Q: The target is a BON domain-containing protein from Betaproteobacteria: MKQVLGLVFAVLAFTPAWGQVNPFTALGKVVTATMDARSRAEVTVDGEIYAGASRRLLEDKKSEWAGVTVMVFAQHVVLAGAVKSGEVKKRVEEIVKRDARIRSLRNELLVGDVASLARDTALEAEINATLTAAQGVSSVNMRWCATGGQVVLMGVAQSQQEADVATQRIRGIKGVKGLKSHLRMVPAKK

The starting design is an 86-residue minibinder: MEELIERIEELIEEYEDRDLDEDEARDALLEFVDFFEEHIKEQPEYAGAFARAFMALSSGGPSLKDRLKIALKAARDLLAELEEEE

The two are predicted to dock like this:
């Protein structure tokens, strides 16, 4: 039993899924608990922020927001993707920010027909593989979205060196046309 | 865990291979959100794990039908991982 904790840490590089460890396996549960920079309460609140925002957006039949990605980490929210107008961009922000628990909101939505589902999905998968393989990067604490080659990154880095590695590796991926980072620096989880 | 697996299987079976219009796809996506929110409250120790798994469900697409296809693929991938790991 005590030997299992050592083995779990050695397996982190082998569990990719859109920049996250598979959270529903026994191993994923242990990895998530030990590598996540957030407390359990913070994780719960982040999930509630995400669910509430998603529900409000889905229920708003006036907007075509299908291209919106809501990223939440430690009560910080970044909106990414593409919408067809600046009016929709503003409306999405107003709907999402209704949750008083949000500590900050960054609206990185692009306006126009700039997204490509197939290319953007493939690029997001390559970012996942790249960050998972990057030494010194804890991708479990990071979220990203690709929209027409424009990448938005958010979450937490435990040092400036980690942030620099993550952003440098993403910029080096074929198809990345730009990168905007909203990584925050926090101390390593004890 | 067996209850979670069964619920995920039910969601997939309900919507897999359906030719849904945009309003029907919206309702399907709302059911995925309800499922996610229900399990956050029931299993708070895994709330962040659920949020990360369903981040792919929130990934944008040209239409709600495209988002639903992404959500269904994510649910199938998650189910396969749960069954392989126990």
């Amino acid at each position: 039993m005590k030997q299992v904790l050592g083995l779990v840490f050695a397996v982190l590089a082998f569990t990719p899924a859109w920049g996250q460890v598979n959270p529903f396996t026994a191993l994923g549960k242990v990895v998530t608990a030990t590598m996540d920079a957030r407390s359990r309460a913070e994780v719960t609140v982040d999930g509630e922020i995400y669910a509430g925002a998603s529900r409000r957006l889905l229920e708003d039949k006036k907007s075509e927001w299908a291209g919106v990605t809501v990223m939440v980490f430690a009560q910080h929210v970044v909106l990414a993707g593409a919408v067809k107008s600046g009016e929709v961009k503003k409306r999405v922000e107003e709907i999402v920010k209704r949750d008083a628990r949000i500590r900050s909101l960054r609206n990185e939505l692009l306006v126009g027909d700039v997204a490509s589902l197939a290319r953007d999905t493939a690029l997001e998968a390559e970012i996942n593989a790249t960050l998972t393989a990057a030494q010194g990067v804890s991708s479990v604490n990071m979220r990203w979205c690709a929209t027409g080659g424009q990448v938005v990154l958010m979450g937490v880095a435990q040092s400036q060196q980690e942030a620099d590695v993550a952003t440098q590796r993403i910029r080096g991926i074929k198809g990345v046309k730009g990168l905007k980072s909203h990584l925050r620096m926090v101390p390593a989880k004890k | 865990m067996e209850e979670l697996i069964e619920r995920i299987e039910e969601l997939i079976e309900e919507y897999e291979d359906r030719d849904l219009d945009e309003d029907e796809a919206r309702d399907a996506l709302l059911e995925f959100v309800d499922f996610f929110e229900e399990h956050i409250k029931e299993q708070p120790e895994y709330a962040g794990a659920f949020a990360r798994a369903f981040m792919a469900l929130s990934s944008g697409g040209p239409s709600l039908k495209d988002r639903l296809k992404i959500a269904l693929k994510a649910a199938r991938d998650l189910l396969a991982e749960l069954e392989e790991e126990e």

How does it sit?

A: All structures and outcomes here are computed predictions, not experimental measurements. The binder's helix 2 lies along the target helix bearing G47, A51, R55 and L58, with binder D34 and E37 forming salt bridges to R55. Helix 3 meets target Y50 and R143. The next loop and R67, in helix 4, hydrogen-bond to the target stretch from A66 to T69.

Q: Does E45L/A49L/F50I raise, lower or preserve binding?

A: It preserves predicted binding, and the start remains the running best. In the binder loop before helix 3, E45 has no steady contact, and leucine only grazes target R40. In helix 3, A49 brushes target F24 and F50 rests against it, whereas neither replacement keeps a partner. The pose shifts, and binder F36 leaves target Y50. These contacts with F24 appear dispensable.

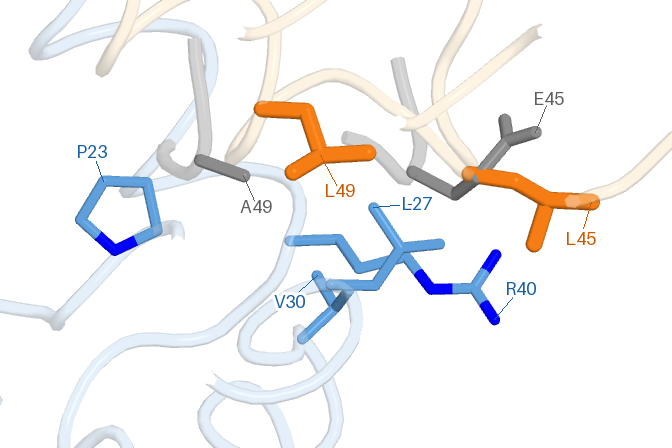
A49L and E45L with target P23, L27, V30 and R40, showing old side chains in gray, new ones in orange and target residues in blue. Dashes in these pictures mark polar contacts in a single prediction; some don't hold up in repeat predictions, and the text doesn't count them.

Q: Would E45D help or hurt the interaction?

A: Neither, really, by prediction, so it is not kept. The shorter acid forms a salt bridge with target R40 that glutamate lacks, while binder F36 again loses target Y50. A salt bridge on a loop may earn little because water competes for both charges.

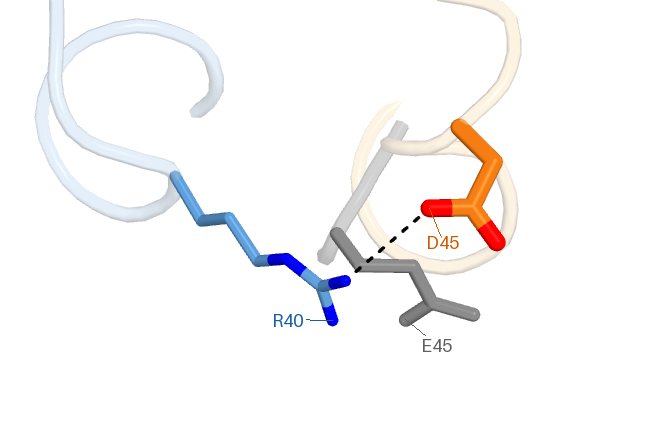
E45D beside target R40, with the old binder laid onto the new pose.

Q: Would you expect I40L to destabilise the complex?

A: No, the complex is predicted to be stabilised, and this becomes the running best. In helix 2, isoleucine touches only target G47, while leucine also reaches T44 and E48. Branching farther from the backbone may help it fit the shallow surface around a glycine. As the pose shifts, binder R52, F54 and S58 gain contacts with target P23, A51 and V70 respectively, though binder F36 loses target G47 and Y50.

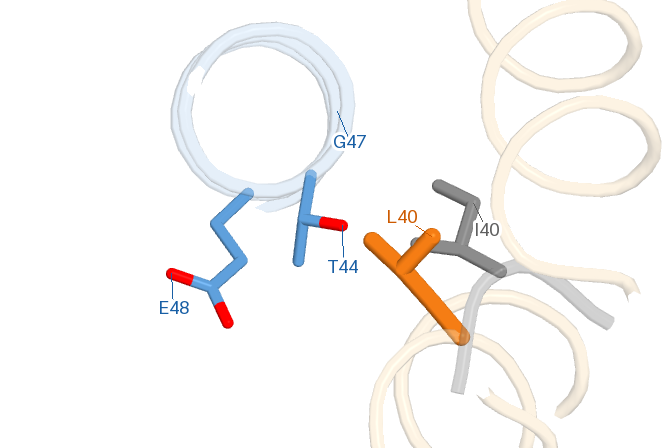
I40L with target T44, G47 and E48.

Q: What does R26M do to binding?

A: It lowers predicted binding sharply and is dropped. Binder R26, in helix 2, hydrogen-bonds to the backbone of target L58 and lies against L58 and K61. Methionine cannot donate that bond, but this variant has no reliable pose, so its contacts cannot confirm the cause.

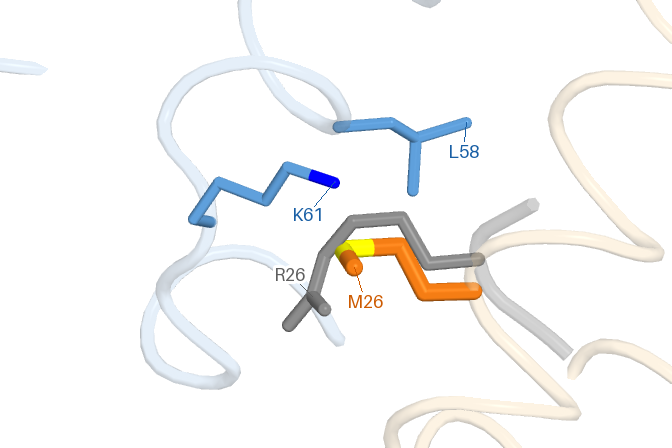
R26M with target L58 and K61.

Q: Would R67Y help or hurt?

A: It is predicted to hurt badly, so arginine stays. Binder R67 rests on target W65 and A66 and hydrogen-bonds to the backbones of A66 and V68. Tyrosine retains only W65, presumably unable to imitate arginine's several donors. The pose moves, and binder S58 loses its packing against target Y50 and its backbone bond to V70. A new salt bridge from binder E85 to target K29 does not compensate.

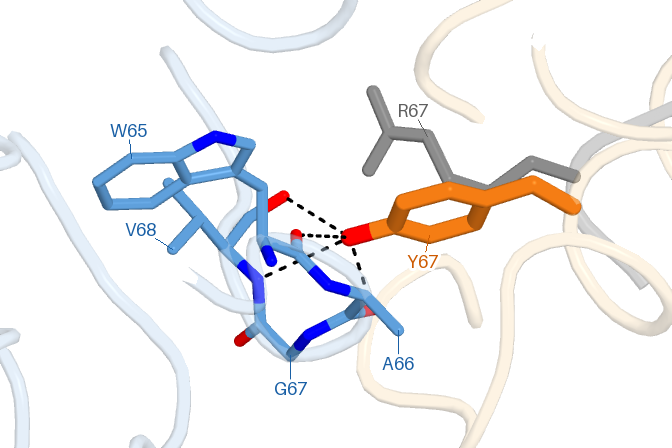
R67Y with target W65, A66, G67 and V68.

Q: Is E45Q likely to destabilise the complex?

A: Yes, the modelled complex is less stable, and the edit is set aside. In the running best, binder E45 just brushes target R40. Glutamine has no steady contact, and binder L64 loses target W65. Lost charge attraction is a tempting explanation, but uncharged leucine is tolerated among the first round's edits, so the cause is unclear.

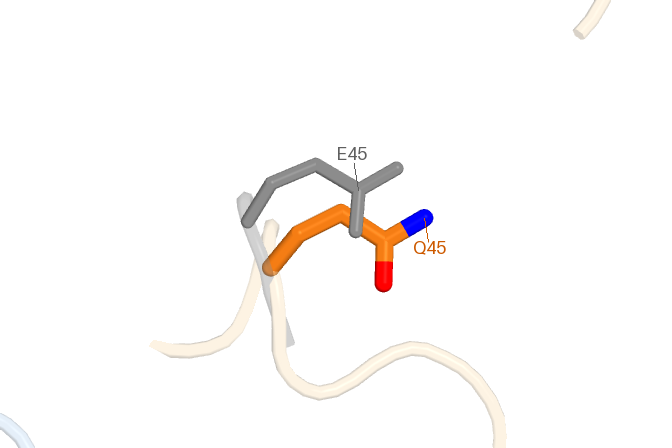
E45Q, with no target residue close enough to be drawn.

Q: Does A51E raise, lower or preserve binding?

A: It raises predicted binding and joins I40L in the running best. The alanine in binder helix 3 scarcely reaches target V43 and G47. Glutamate lies against target V43 and Y50 and forms salt bridges with R38 and R143. Its added reach and those charge pairs seem to outweigh the nearby negative charge of target D46.

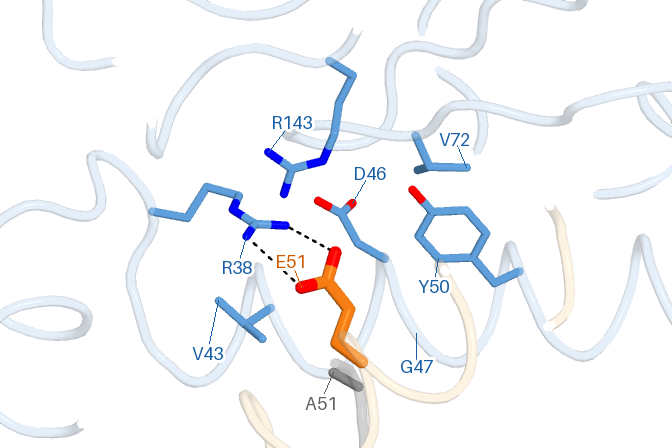
A51E with target residues including R38, V43, D46, Y50 and R143.

Q: Would R26S/G61I/R67N help or hurt the interaction?

A: Hurt, by a large predicted margin, and none is carried forward. Serine at binder position 26 loses the backbone bond to target L58 and hardly reaches that residue. Isoleucine at loop position 61 trades a backbone bond with target A66 for contact with L117. Asparagine holds none of R67's partners. The pose shifts, and binder S58 loses its bond to target V70. Both arginines are sensitive in single edits, but this round cannot apportion the damage.

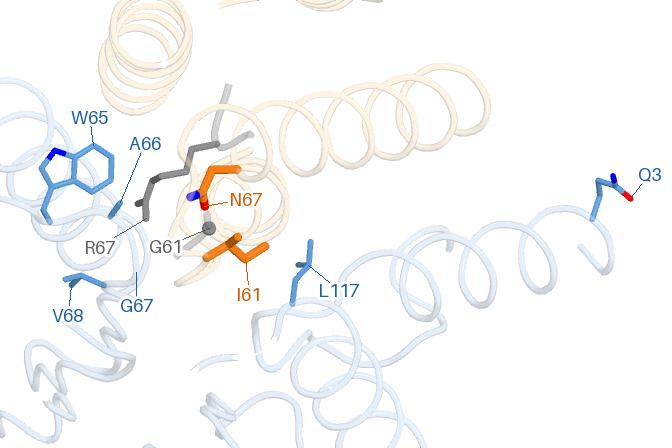
G61I and R67N with target residues including W65, A66, V68 and L117.

Q: Would you expect L40E/M55I/G61A to destabilise the complex?

A: No, it is predicted to stabilise it, and all three enter the running best. Binder E40 gives up leucine's packing and sits near the like charge of target E48. In helix 3, I55 touches target Y50 and R143 just as methionine does. In a shifted pose, binder A61 keeps the backbone bond to target A66 and adds one to G67. Alanine may steady the loop, being less flexible than glycine, but its contribution is not isolated.

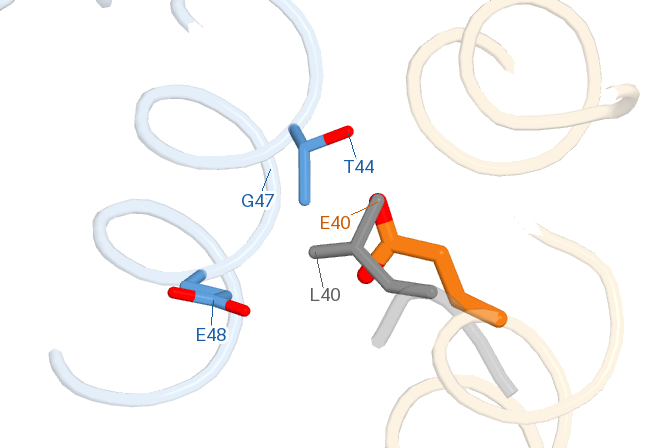
L40E with target T44, G47 and E48.

Q: How does I55E affect binding?

A: Predicted binding is preserved, and the running best stands. Glutamate keeps isoleucine's contacts with target Y50 and R143 and adds a salt bridge to R143. Binder E51 already pairs with that arginine, so a second acid may have little to add.

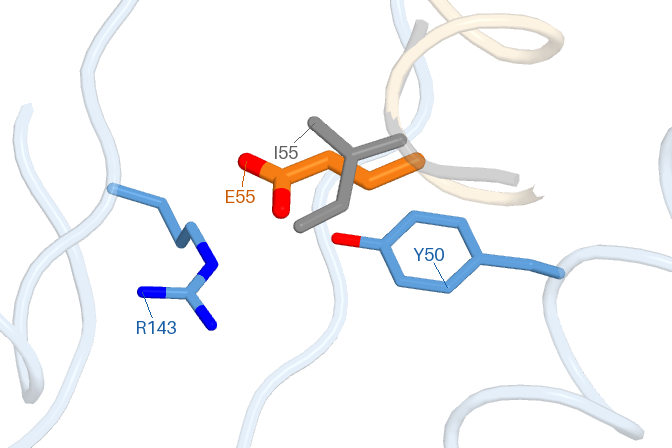
I55E with target Y50 and R143.

Q: Does E51A/I55E/E85A help or hurt?

A: Neither, in the prediction, so these are not adopted. Binder A51 loses the salt bridges to target R38 and R143 and only skims V43 and G47, while binder E55 gains a bridge to R143. Position 85, in helix 4, grazes target K29 either way. The pose shifts, and one acid in helix 3 may be standing in for the other.

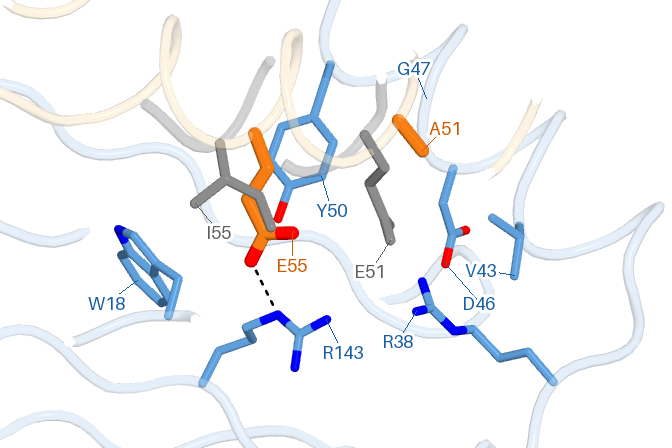
E51A and I55E with target residues including R38, V43, Y50 and R143.

Q: Would P44R/E51R/S63D destabilise the complex?

A: Yes, severe destabilisation is predicted, and the edits are discarded. Binder P44 only brushes target R40, whereas arginine presses a like charge against it. Binder R51 finds target D36, but forfeits glutamate's salt bridges and sits near positive R143. Loop position 63 makes only glancing contact with target A66 before and after. In the shifted pose, binder F54 loses target A51 and binder I55 loses target Y50. Repulsion from the target's arginines is a plausible cause.

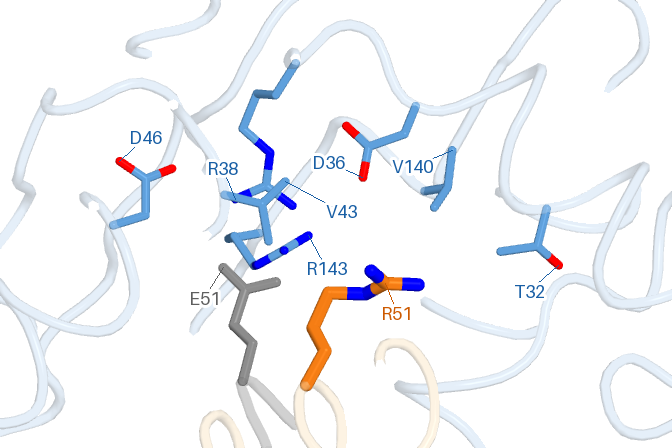
E51R with target residues including D36, R38, D46 and R143.

Q: Does F54L/I55E/D66A/E84A raise, lower or preserve binding?

A: It raises predicted binding, giving a new running best. In helix 3, L54 keeps phenylalanine's contacts with target G47 and A51 but releases Y50, and E55 adds a salt bridge to target R143. As the pose shifts, binder E51 gives up its own bridge to R143 and settles against target D46 and G47. Positions 66 and 84, in helix 4, have no steady target contact before or after. Since I55E alone changes little, the gain probably needs at least one of the other edits.

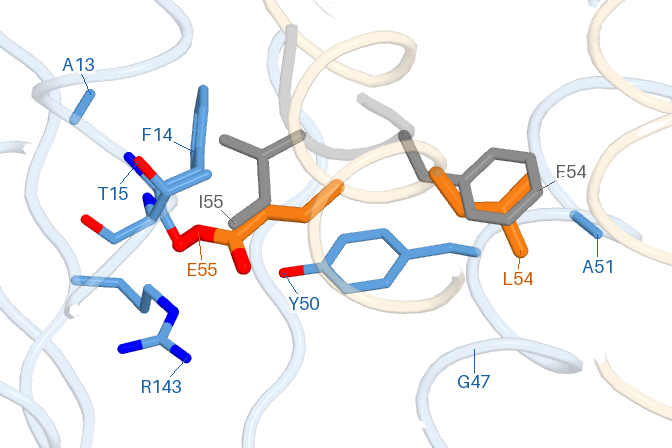
I55E and F54L with target residues including G47, Y50, A51 and R143.

Q: Would E40L help or hurt?

A: Neither is predicted, so glutamate stays. Binder E40 now lies against target T44 and G47, close to the like charge of E48. Leucine touches all three without that charge, in a shifted pose. Both side chains branch beyond the first carbon, unlike the original isoleucine, so shape may matter more here than charge.

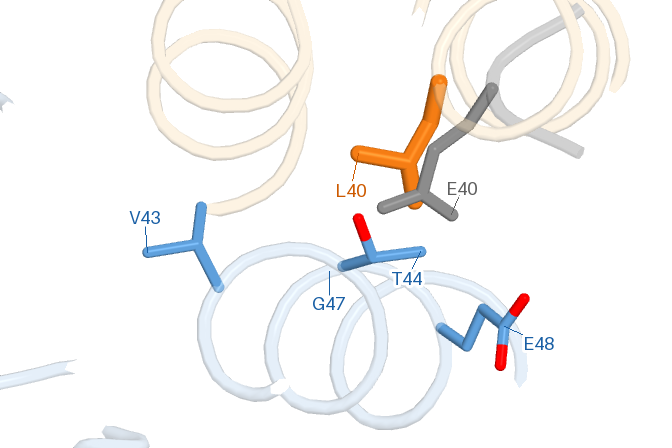
E40L with target V43, T44, G47 and E48.

Q: Would you expect R26Q/E55D/S58F/K69E to destabilise the complex?

A: Yes, the modelled complex is far less stable, and the running best is unchanged. Binder Q26 keeps the backbone bond to target L58 but loses K61. Binder D55 retains the salt bridge to target R143 without packing against it, and adds a hydrogen bond to Y50. In helix 3, F58 keeps the backbone bond to target V70 but replaces serine's hydrogen bond to S54 with bulky contact. Binder position 69 has no steady partner either way. Crowding at 58 or the loss of R26 could be responsible, but their effects cannot be separated.

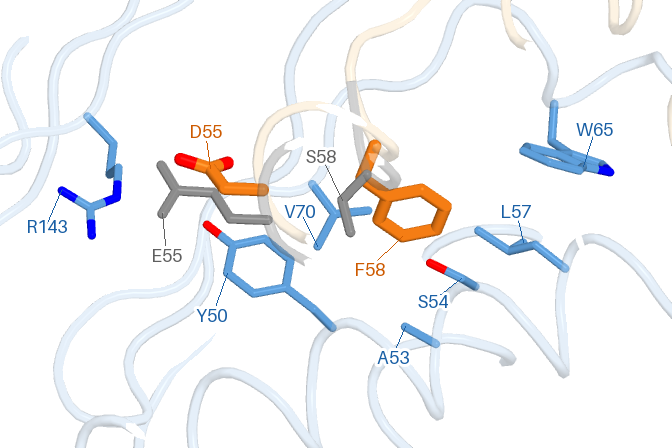
S58F and E55D with target residues including Y50, S54, V70 and R143.

Q: Which design is best overall?

A: The one carrying I40E/A51E/F54L/M55E/G61A/D66A/E84A relative to the start. It is predicted to bind far better, with a confidently modelled interface: MEELIERIEELIEEYEDRDLDEDEARDALLEFVDFFEEHEKEQPEYAGAFERALEALSSGAPSLKARLKIALKAARDLLAELEAEE

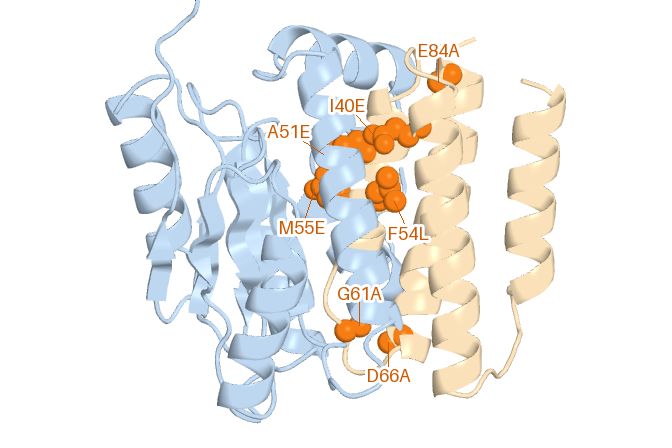
The whole final complex, with the target pale blue, the binder pale orange and side chains that differ from the start as orange spheres.

Q: What does this target want from a binder?

A: The predictions favor arginines at binder positions 26 and 67, where they both pack against the target and hydrogen-bond to its backbone. They also favor small residues at 58, 60 and 61, whose backbones pair with target A66 to V70. Along helix 2, the best design keeps hydrophobic L29, L30 and V33 against the target helix and acidic D34 and E37 beside target R55, though no edit tests these.

Helix 3 does best with glutamate at 51, 55 or both, facing the patch around target R38 and R143. Binder position 40 accepts leucine or glutamate, and 54 accommodates leucine. The predictions argue against replacing either anchoring arginine and, less certainly because the evidence comes from combined edits, against positive charge at 44 and 51 or bulk at 58 and 61. An extra salt bridge alone does not assure better predicted binding.